Designing a nanobody against a bacterial cytosolic protein

Target, a bacterial cytosolic protein or one domain of it: MGIFTRFKKQIETSDQNTDDSLKTHYYKATFNQLFQSVEKIFHDDADCQVITVSKDHGEIAVEVKKPIPCFLIITVVSVKSMETAVDFNISSEKFSLVGINPVLKTRITAYYKRIGQLHNLIGIKKNS

Starting nanobody, numbered sequentially along the chain: QVQLQESGGGLVQAGGSLRLSCAASGSGYEIVTMGWYRQAPGKLRELVAAISYDGSTNYADSVKGRFTISRDNAKNTVYLQMNSLKAEDTAVYYCNAIGKRGGKYSFYWGQGTQVTVSS

A model of the two together, with the target as the first chain:
Amino acid sequence: MGIFTRFKKQIETSDQNTDDSLKTHYYKATFNQLFQSVEKIFHDDADCQVITVSKDHGEIAVEVKKPIPCFLIITVVSVKSMETAVDFNISSEKFSLVGINPVLKTRITAYYKRIGQLHNLIGIKKNS
Amino acid sequence: QVQLQESGGGLVQAGGSLRLSCAASGSGYEIVTMGWYRQAPGKLRELVAAISYDGSTNYADSVKGRFTISRDNAKNTVYLQMNSLKAEDTAVYYCNAIGKRGGKYSFYWGQGTQVTVSS
Repeated sequence: MGIFTRFKKQIETSDQNTDDSLKTHYYKATFNQLFQSVEKIFHDDADCQVITVSKDHGEIAVEVKKPIPCFLIITVVSVKSMETAVDFNISSEKFSLVGINPVLKTRITAYYKRIGQLHNLIGIKKNS
Repeated sequence: QVQLQESGGGLVQAGGSLRLSCAASGSGYEIVTMGWYRQAPGKLRELVAAISYDGSTNYADSVKGRFTISRDNAKNTVYLQMNSLKAEDTAVYYCNAIGKRGGKYSFYWGQGTQVTVSS
């Protein structure tokens, strides 16, 4: 047994995240519009394999193969008419610091940007 | 923690069948997705089949029509029925589960079970 232990790395978005780039993003779209767009983004990505799609739970599970292998859960939730939220949970078994990993964070922010190219970003929920 | 126990692998002639089972155990987690991956020597691990809690399935193109995944939610057990096996199906098959608890997701892997298809 080596003296070094591999650590799993996980980042999740939420309204309570202290990093604004990792706060939940809200888009001006219906649930159906946003869910369909997110599903298409990952189906069209050659570096991704969609594992399952659970529309009833608003969840998509994805394996991201490059640049670092990781697993991704996307959650889509209708908040009100024409306001739909997207959250990400991403994990990797690569060596990484808990909480913030530049590679995993860059991945999440890029996905939010791609969604924003398809749907108008309303914003994030600032903690007052 | 979720623990995964695979069974049902082995040696089989081409054209034959095997049925893999994977039982998930552990407390405090809702199992969202279970599935099977495989890895042949010198190749990357690849998804074979997955099934969500609501019964939605996904299959690799190479196994569609030959393999069937099913799930017993009461037992947290997933099954992979593998028919019309080919030499290229030879690999270590890994059970995978995604568990959820309090909005957090965790990913679990079995130790793997060898499937060898002889010509």

All structures and effects described here are predictions from a structural model, plausible but untested by experiment.

1. Q: What does N58→G + Y105→D + F107→L do to the starting binder? A: It is expected to hurt. Originally, N58 in CDR2 hydrogen-bonds to the backbone of target V50 and I51. In CDR3, Y105 hydrogen-bonds to target Q10 and E59 and lies against I73 and N89, while F107 rests on target F71. The variant has no reliable docked position, so the damage cannot be traced to one substitution. The starting design stays.

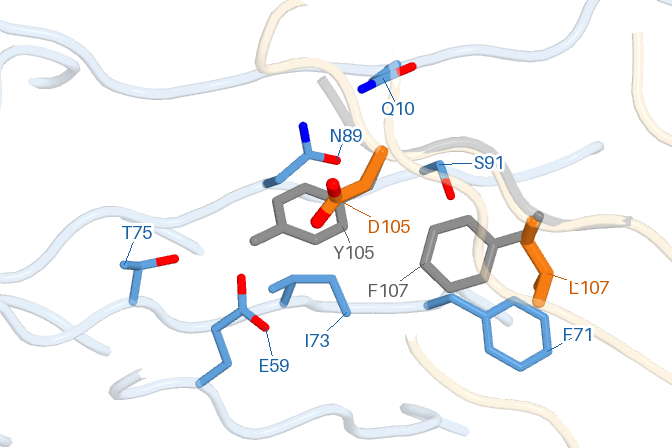
Y105→D and F107→L overlaid on the earlier pose near target E59, F71 and I73, with old side chains gray, new ones orange and target residues blue. These views use one predicted model apiece and draw its polar contacts as dashes; only those that persist from model to model count as bonds in the text.

2. Q: How does I51→V + N58→E + Y105→K compare with the starting design? A: Predicted affinity is lower. Binder I51 in CDR2 only grazes target T52, but the well-connected N58 and Y105 are replaced again, this time both by charged residues. The model cannot place the variant with confidence, which leaves the cause unresolved, and it is dropped.

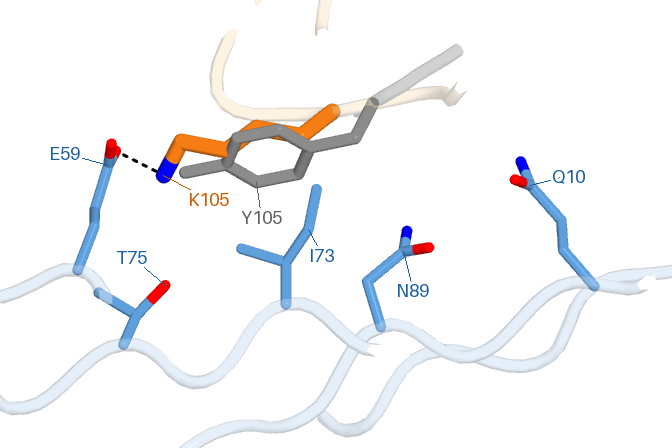
Y105→K near target Q10, E59, I73 and N89.

3. Q: What follows from K104→R + F107→A in CDR3? A: The pair is expected to enhance affinity. Arginine keeps lysine's salt bridge to target E12, and alanine still touches target F71, so a large ring seems unnecessary there. These similar contacts do not reveal which substitution helps. Both are carried forward.

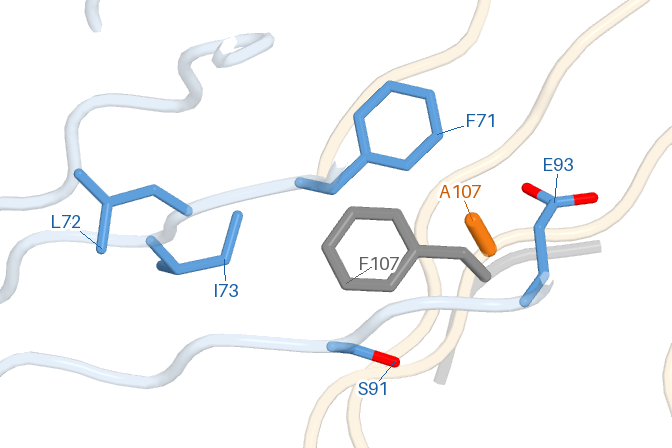
F107→A beside target F71, I73 and E93.

4. Q: Does N96→Y + S106→Q in CDR3 change the best design so far? A: Predicted affinity is about the same. Binder N96 hardly reaches target F71, whereas tyrosine settles against both I51 and F71, and framework Y37 gains a hydrogen bond to target E63. Glutamine at 106 loses serine's faint contact with target S91. The added contacts bring no net benefit, and neither substitution is kept.

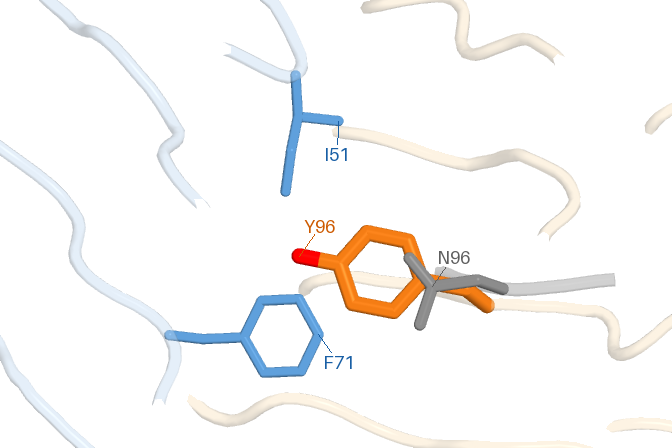
N96→Y beside target I51 and F71.

5. Q: What is the effect of A107→M alone? A: The calculation disfavors it. Alanine in this CDR3 position sits against target F71, but with methionine no dependable pose emerges. A long, flexible side chain may fit poorly here, although the starting phenylalanine does dock, so size cannot be the whole explanation. A107 stays.

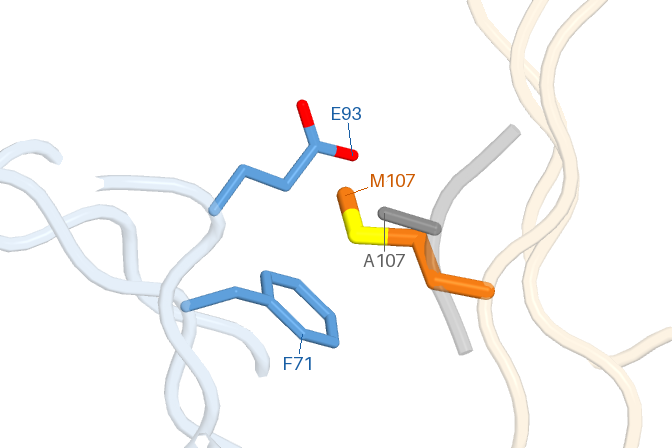
A107→M near target F71 and E93.

6. Q: How does S56→R in CDR2 fare? A: It is expected to help. Serine lightly brushes target T52 and V53, and arginine extends that light contact to K55. So small a change does not explain the gain, though a positive charge may suit the neighborhood of acidic target D56. R56 joins the best design so far.

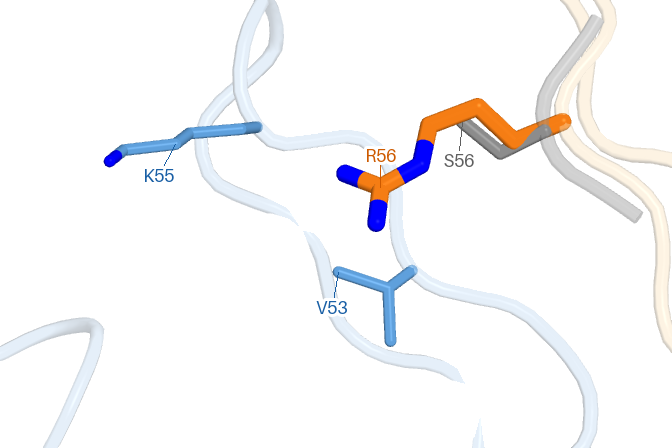
S56→R beside target V53 and K55.

7. Q: What happens with Y53→R, also in CDR2? A: Predicted affinity is higher. Arginine keeps tyrosine's contact with target H57 and forms a salt bridge to target E59, while binder K100 gives up its own bridge to that glutamate. Binder S52 and D54 also gain hydrogen bonds to the backbone of target V53 and K55, respectively. Pairing with E59 from this position may seat CDR2 more closely. R53 is kept.

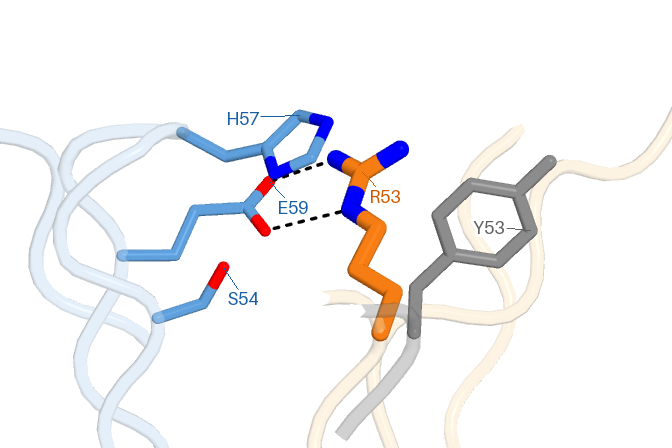
Y53→R beside target S54, H57 and E59.

8. Q: What comes of I98→V + G103→S in CDR3? A: The pair is expected to reduce affinity. Isoleucine spans target F71 and I73, whereas the shorter valine reaches only I73. Serine at 103 gains a backbone hydrogen bond to target N89, which glycine only skims, but binder R104 stops leaning on target Q10. Thinner coverage of the hydrophobic patch is a plausible cause, though it is not tested separately. Both substitutions are discarded.

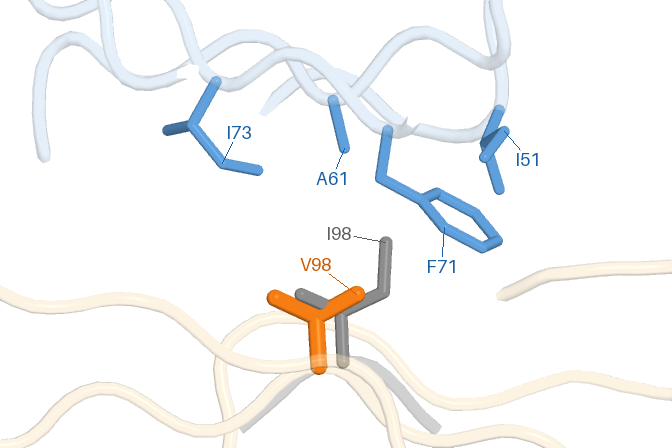
I98→V near target I51, A61, F71 and I73.

9. Q: How does the binder respond to D54→Y + G99→A + R104→L? A: The combination is favored by the calculation. In CDR2, D54 hydrogen-bonds to the backbone of target K55 but sits close to target D56, another negative charge. Tyrosine removes that likely repulsion and lies across target S54, H57 and E59. Binder R56 now forms a salt bridge with target D56, and binder S52 shifts its hydrogen bond to target S54. In CDR3, position 99 has no lasting contact either way, and leucine at 104 rests on target Q10 without arginine's hydrogen bond. The credit cannot be divided from this step, and all three are carried forward.

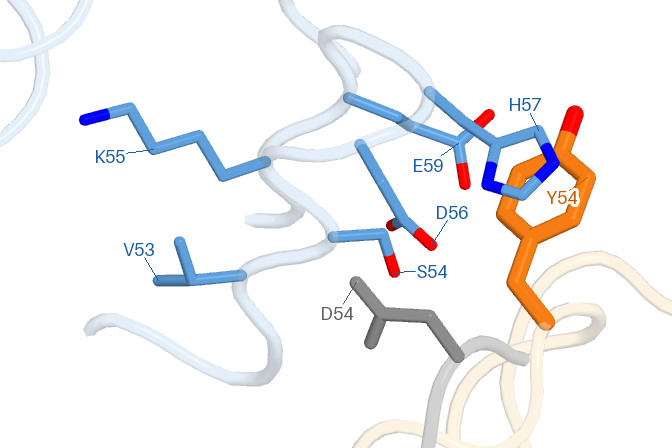
D54→Y among target S54, D56, H57 and E59.

10. Q: What does V32→E + T33→Q in CDR1 do? A: It is expected to hurt badly. Both original residues make only glancing contact. Glutamine adds contact with target I51 and a hydrogen bond to target T52, but glutamate brings a negative charge up against target E59. Binder R53 loses its salt bridge to E59, and binder A50 leaves target I51. Charge repulsion probably contributes, though crowding by glutamine may too. The pair is dropped.

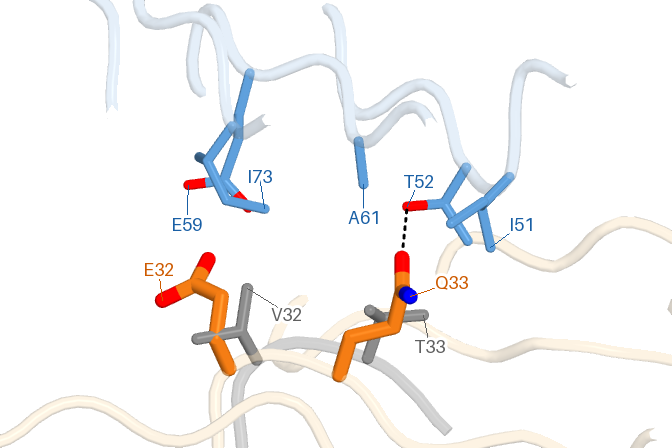
V32→E and T33→Q near target I51, T52 and E59.

11. Q: How does S52→T + Y54→S + A107→L compare with the best design so far? A: Predicted affinity is lower. Threonine at binder 52 still touches target T52 but lacks the hydrogen bond to target S54. Serine at binder 54 gives up the ring's broad contact and only grazes target D56, and binder R56 loses its salt bridge. Leucine at 107 meets target F71, while binder I98 slips off it. A new salt bridge from framework R45 to target E93 evidently does not compensate, and none of the three is kept.

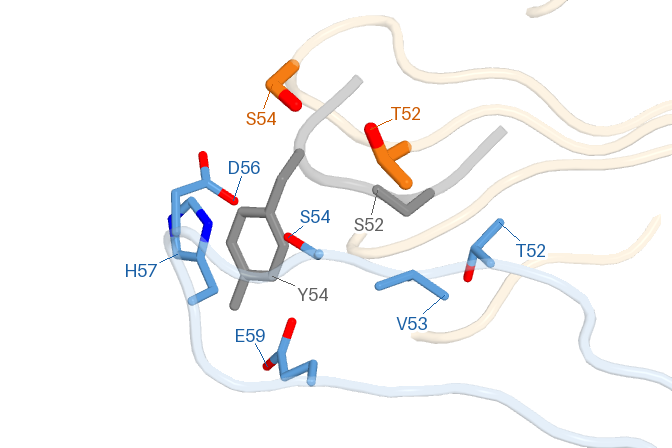
S52→T and Y54→S near target T52, S54, D56 and H57.

12. Q: What is the outcome of T33→I + N58→R + G103→S? A: The calculation strongly disfavors it. Isoleucine in CDR1 presses on target I51 and A61, which threonine hardly touches. Arginine at 58 keeps the hydrogen bonds to the backbone of target V50 and I51 and adds packing there, and serine at 103 hydrogen-bonds to target E12. However, binder A50 loses target I51, as in step 10, and binder R56 loses target V53. Extra bulk around I51 may displace CDR2, but no single substitution can be blamed. The set is discarded.

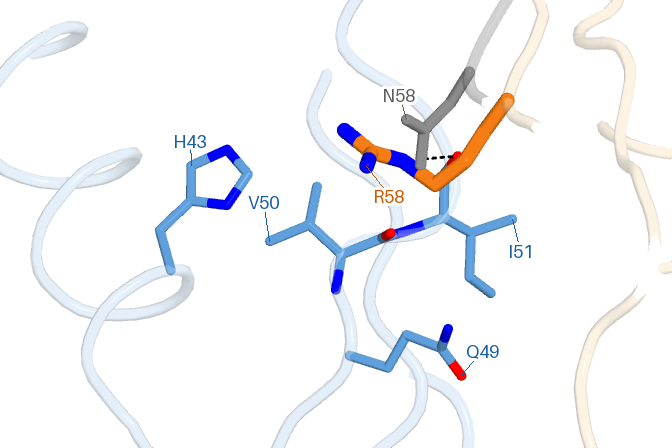
N58→R beside target Q49, V50 and I51.

13. Q: What does Y54→F + N58→T + Y105→M bring? A: Predicted affinity is essentially unchanged. Phenylalanine covers target S54, H57 and E59 just as tyrosine does, suggesting that the hydroxyl is dispensable. Threonine at 58 keeps the hydrogen bond to the backbone of target I51 but not V50. Methionine at 105 retains contact with target I73 and N89 and spreads to F71, L72 and I90, with its backbone bonding to Q10 and N89 in place of S91. Gains and losses may cancel, and the best design so far stays.

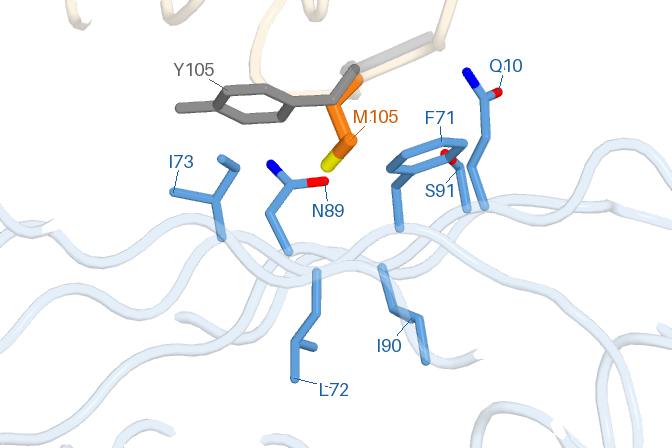
Y105→M near target F71, L72, I73, N89 and I90.

14. Q: What results from Y54→T + N58→G in CDR2? A: The pair is expected to reduce affinity sharply. Threonine scarcely reaches target S54 and H57 and no longer meets E59. Glycine has no side chain to hydrogen-bond with the backbone of target V50 and I51. Binder R56 also loses contact with target S54. The loop appears to loosen in two places, and the pair is dropped.

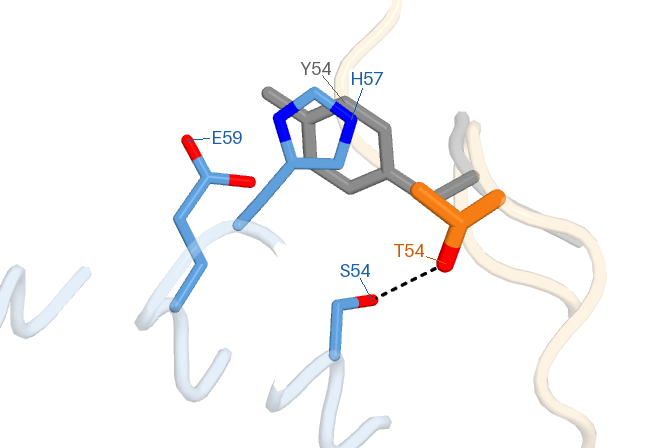
Y54→T near target S54, H57 and E59.

15. Q: What about Y54→T by itself? A: Predicted affinity is again much lower, even with binder N58 intact. Threonine only skims target S54, D56 and H57. Binder S52 loses its hydrogen bond to target S54, and binder R56 comes away from target V53 and S54. The ring therefore seems both to cover this surface and to steady its neighbors. New contacts from binder T33, Y37 and R45 do not make up for it, so Y54 stays.

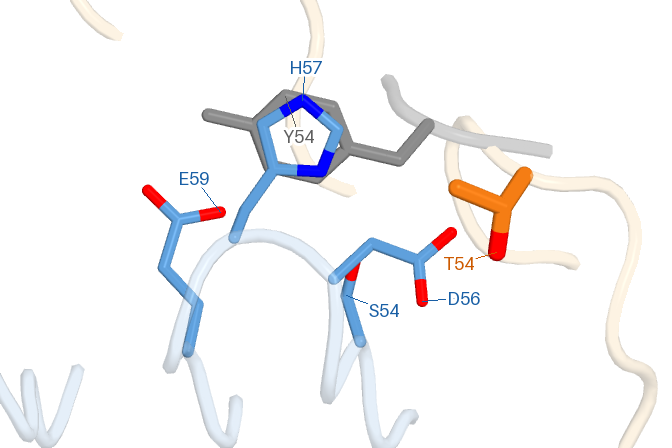
Y54→T near target S54, D56, H57 and E59.

16. Q: How does G103→D in CDR3 affect the design? A: The calculation is roughly indifferent. Glycine lightly touches target E12 and N89, while aspartate lies against E12 despite their like charges. The added contact may offset the repulsion, or this spot may simply be forgiving. G103 is retained.

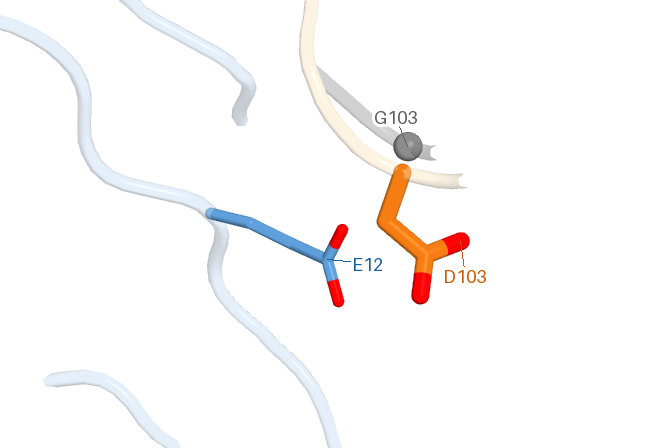
G103→D beside target E12.

17. Q: What does Y105→R in CDR3 do? A: It is expected to make little difference. Tyrosine lies on target I73 and N89, with a backbone hydrogen bond to S91, whereas arginine merely brushes target Q10. Meanwhile binder V32 settles on target E59 and I73, and binder T33 hydrogen-bonds to target T52, so CDR1 may take up the slack. The substitution is not kept.

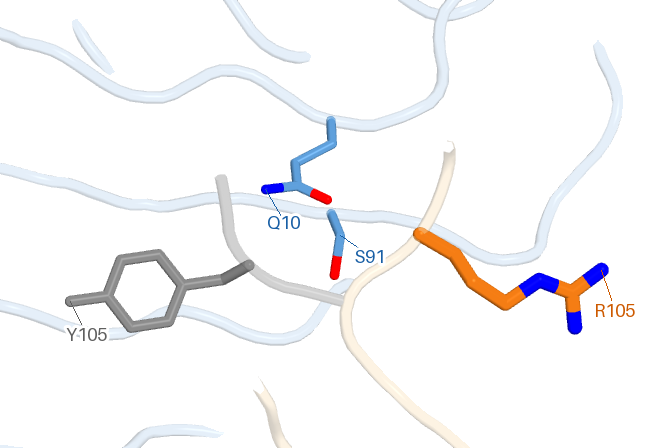
Y105→R near target Q10 and S91, with the earlier binder overlaid on the new pose.

The best design overall comes from step 9 and carries Y53→R + D54→Y + S56→R + G99→A + K104→L + F107→A. Its modelled interface is confident, and its predicted affinity is far higher than that of the starting design.

Final sequence: QVQLQESGGGLVQAGGSLRLSCAASGSGYEIVTMGWYRQAPGKLRELVAAISRYGRTNYADSVKGRFTISRDNAKNTVYLQMNSLKAEDTAVYYCNAIAKRGGLYSAYWGQGTQVTVSS

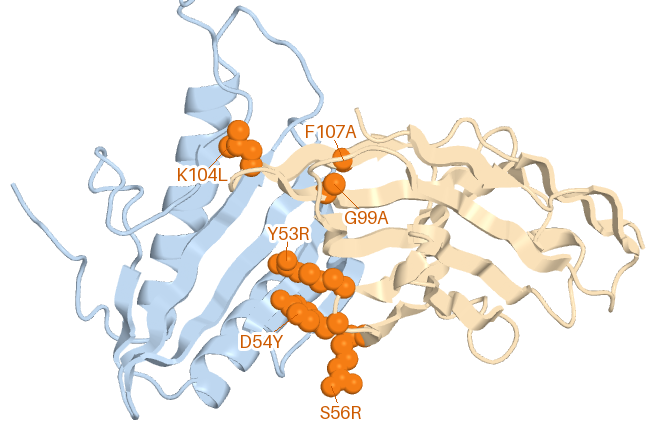
The whole final complex, with the target pale blue, the binder pale orange and side chains that differ from the start as orange spheres.

What does this target want from a binder? The predictions favor an interface carried largely by CDR2, with arginines at binder 53 and 56 facing target E59 and D56. Between them, position 54 does best with an aromatic ring across target S54, H57 and E59. Binder S52 and N58 supply hydrogen bonds to target S54 and the backbone of V50 and I51, and the small A50 rests on I51. In CDR3, the favored design covers target F71 and I73 with I98, helped by alanine at 107. Position 105 lies on target I73 and N89 but tolerates arginine in this design, and position 103 tolerates aspartate.

The clearest things to avoid, by the calculation, are threonine at binder 54 and methionine at 107. Less certainly, because they come from combined substitutions, the predictions also argue against acidic residues beside target D56 or E59, larger side chains at binder 33, glycine at 58 and a shorter side chain at 98.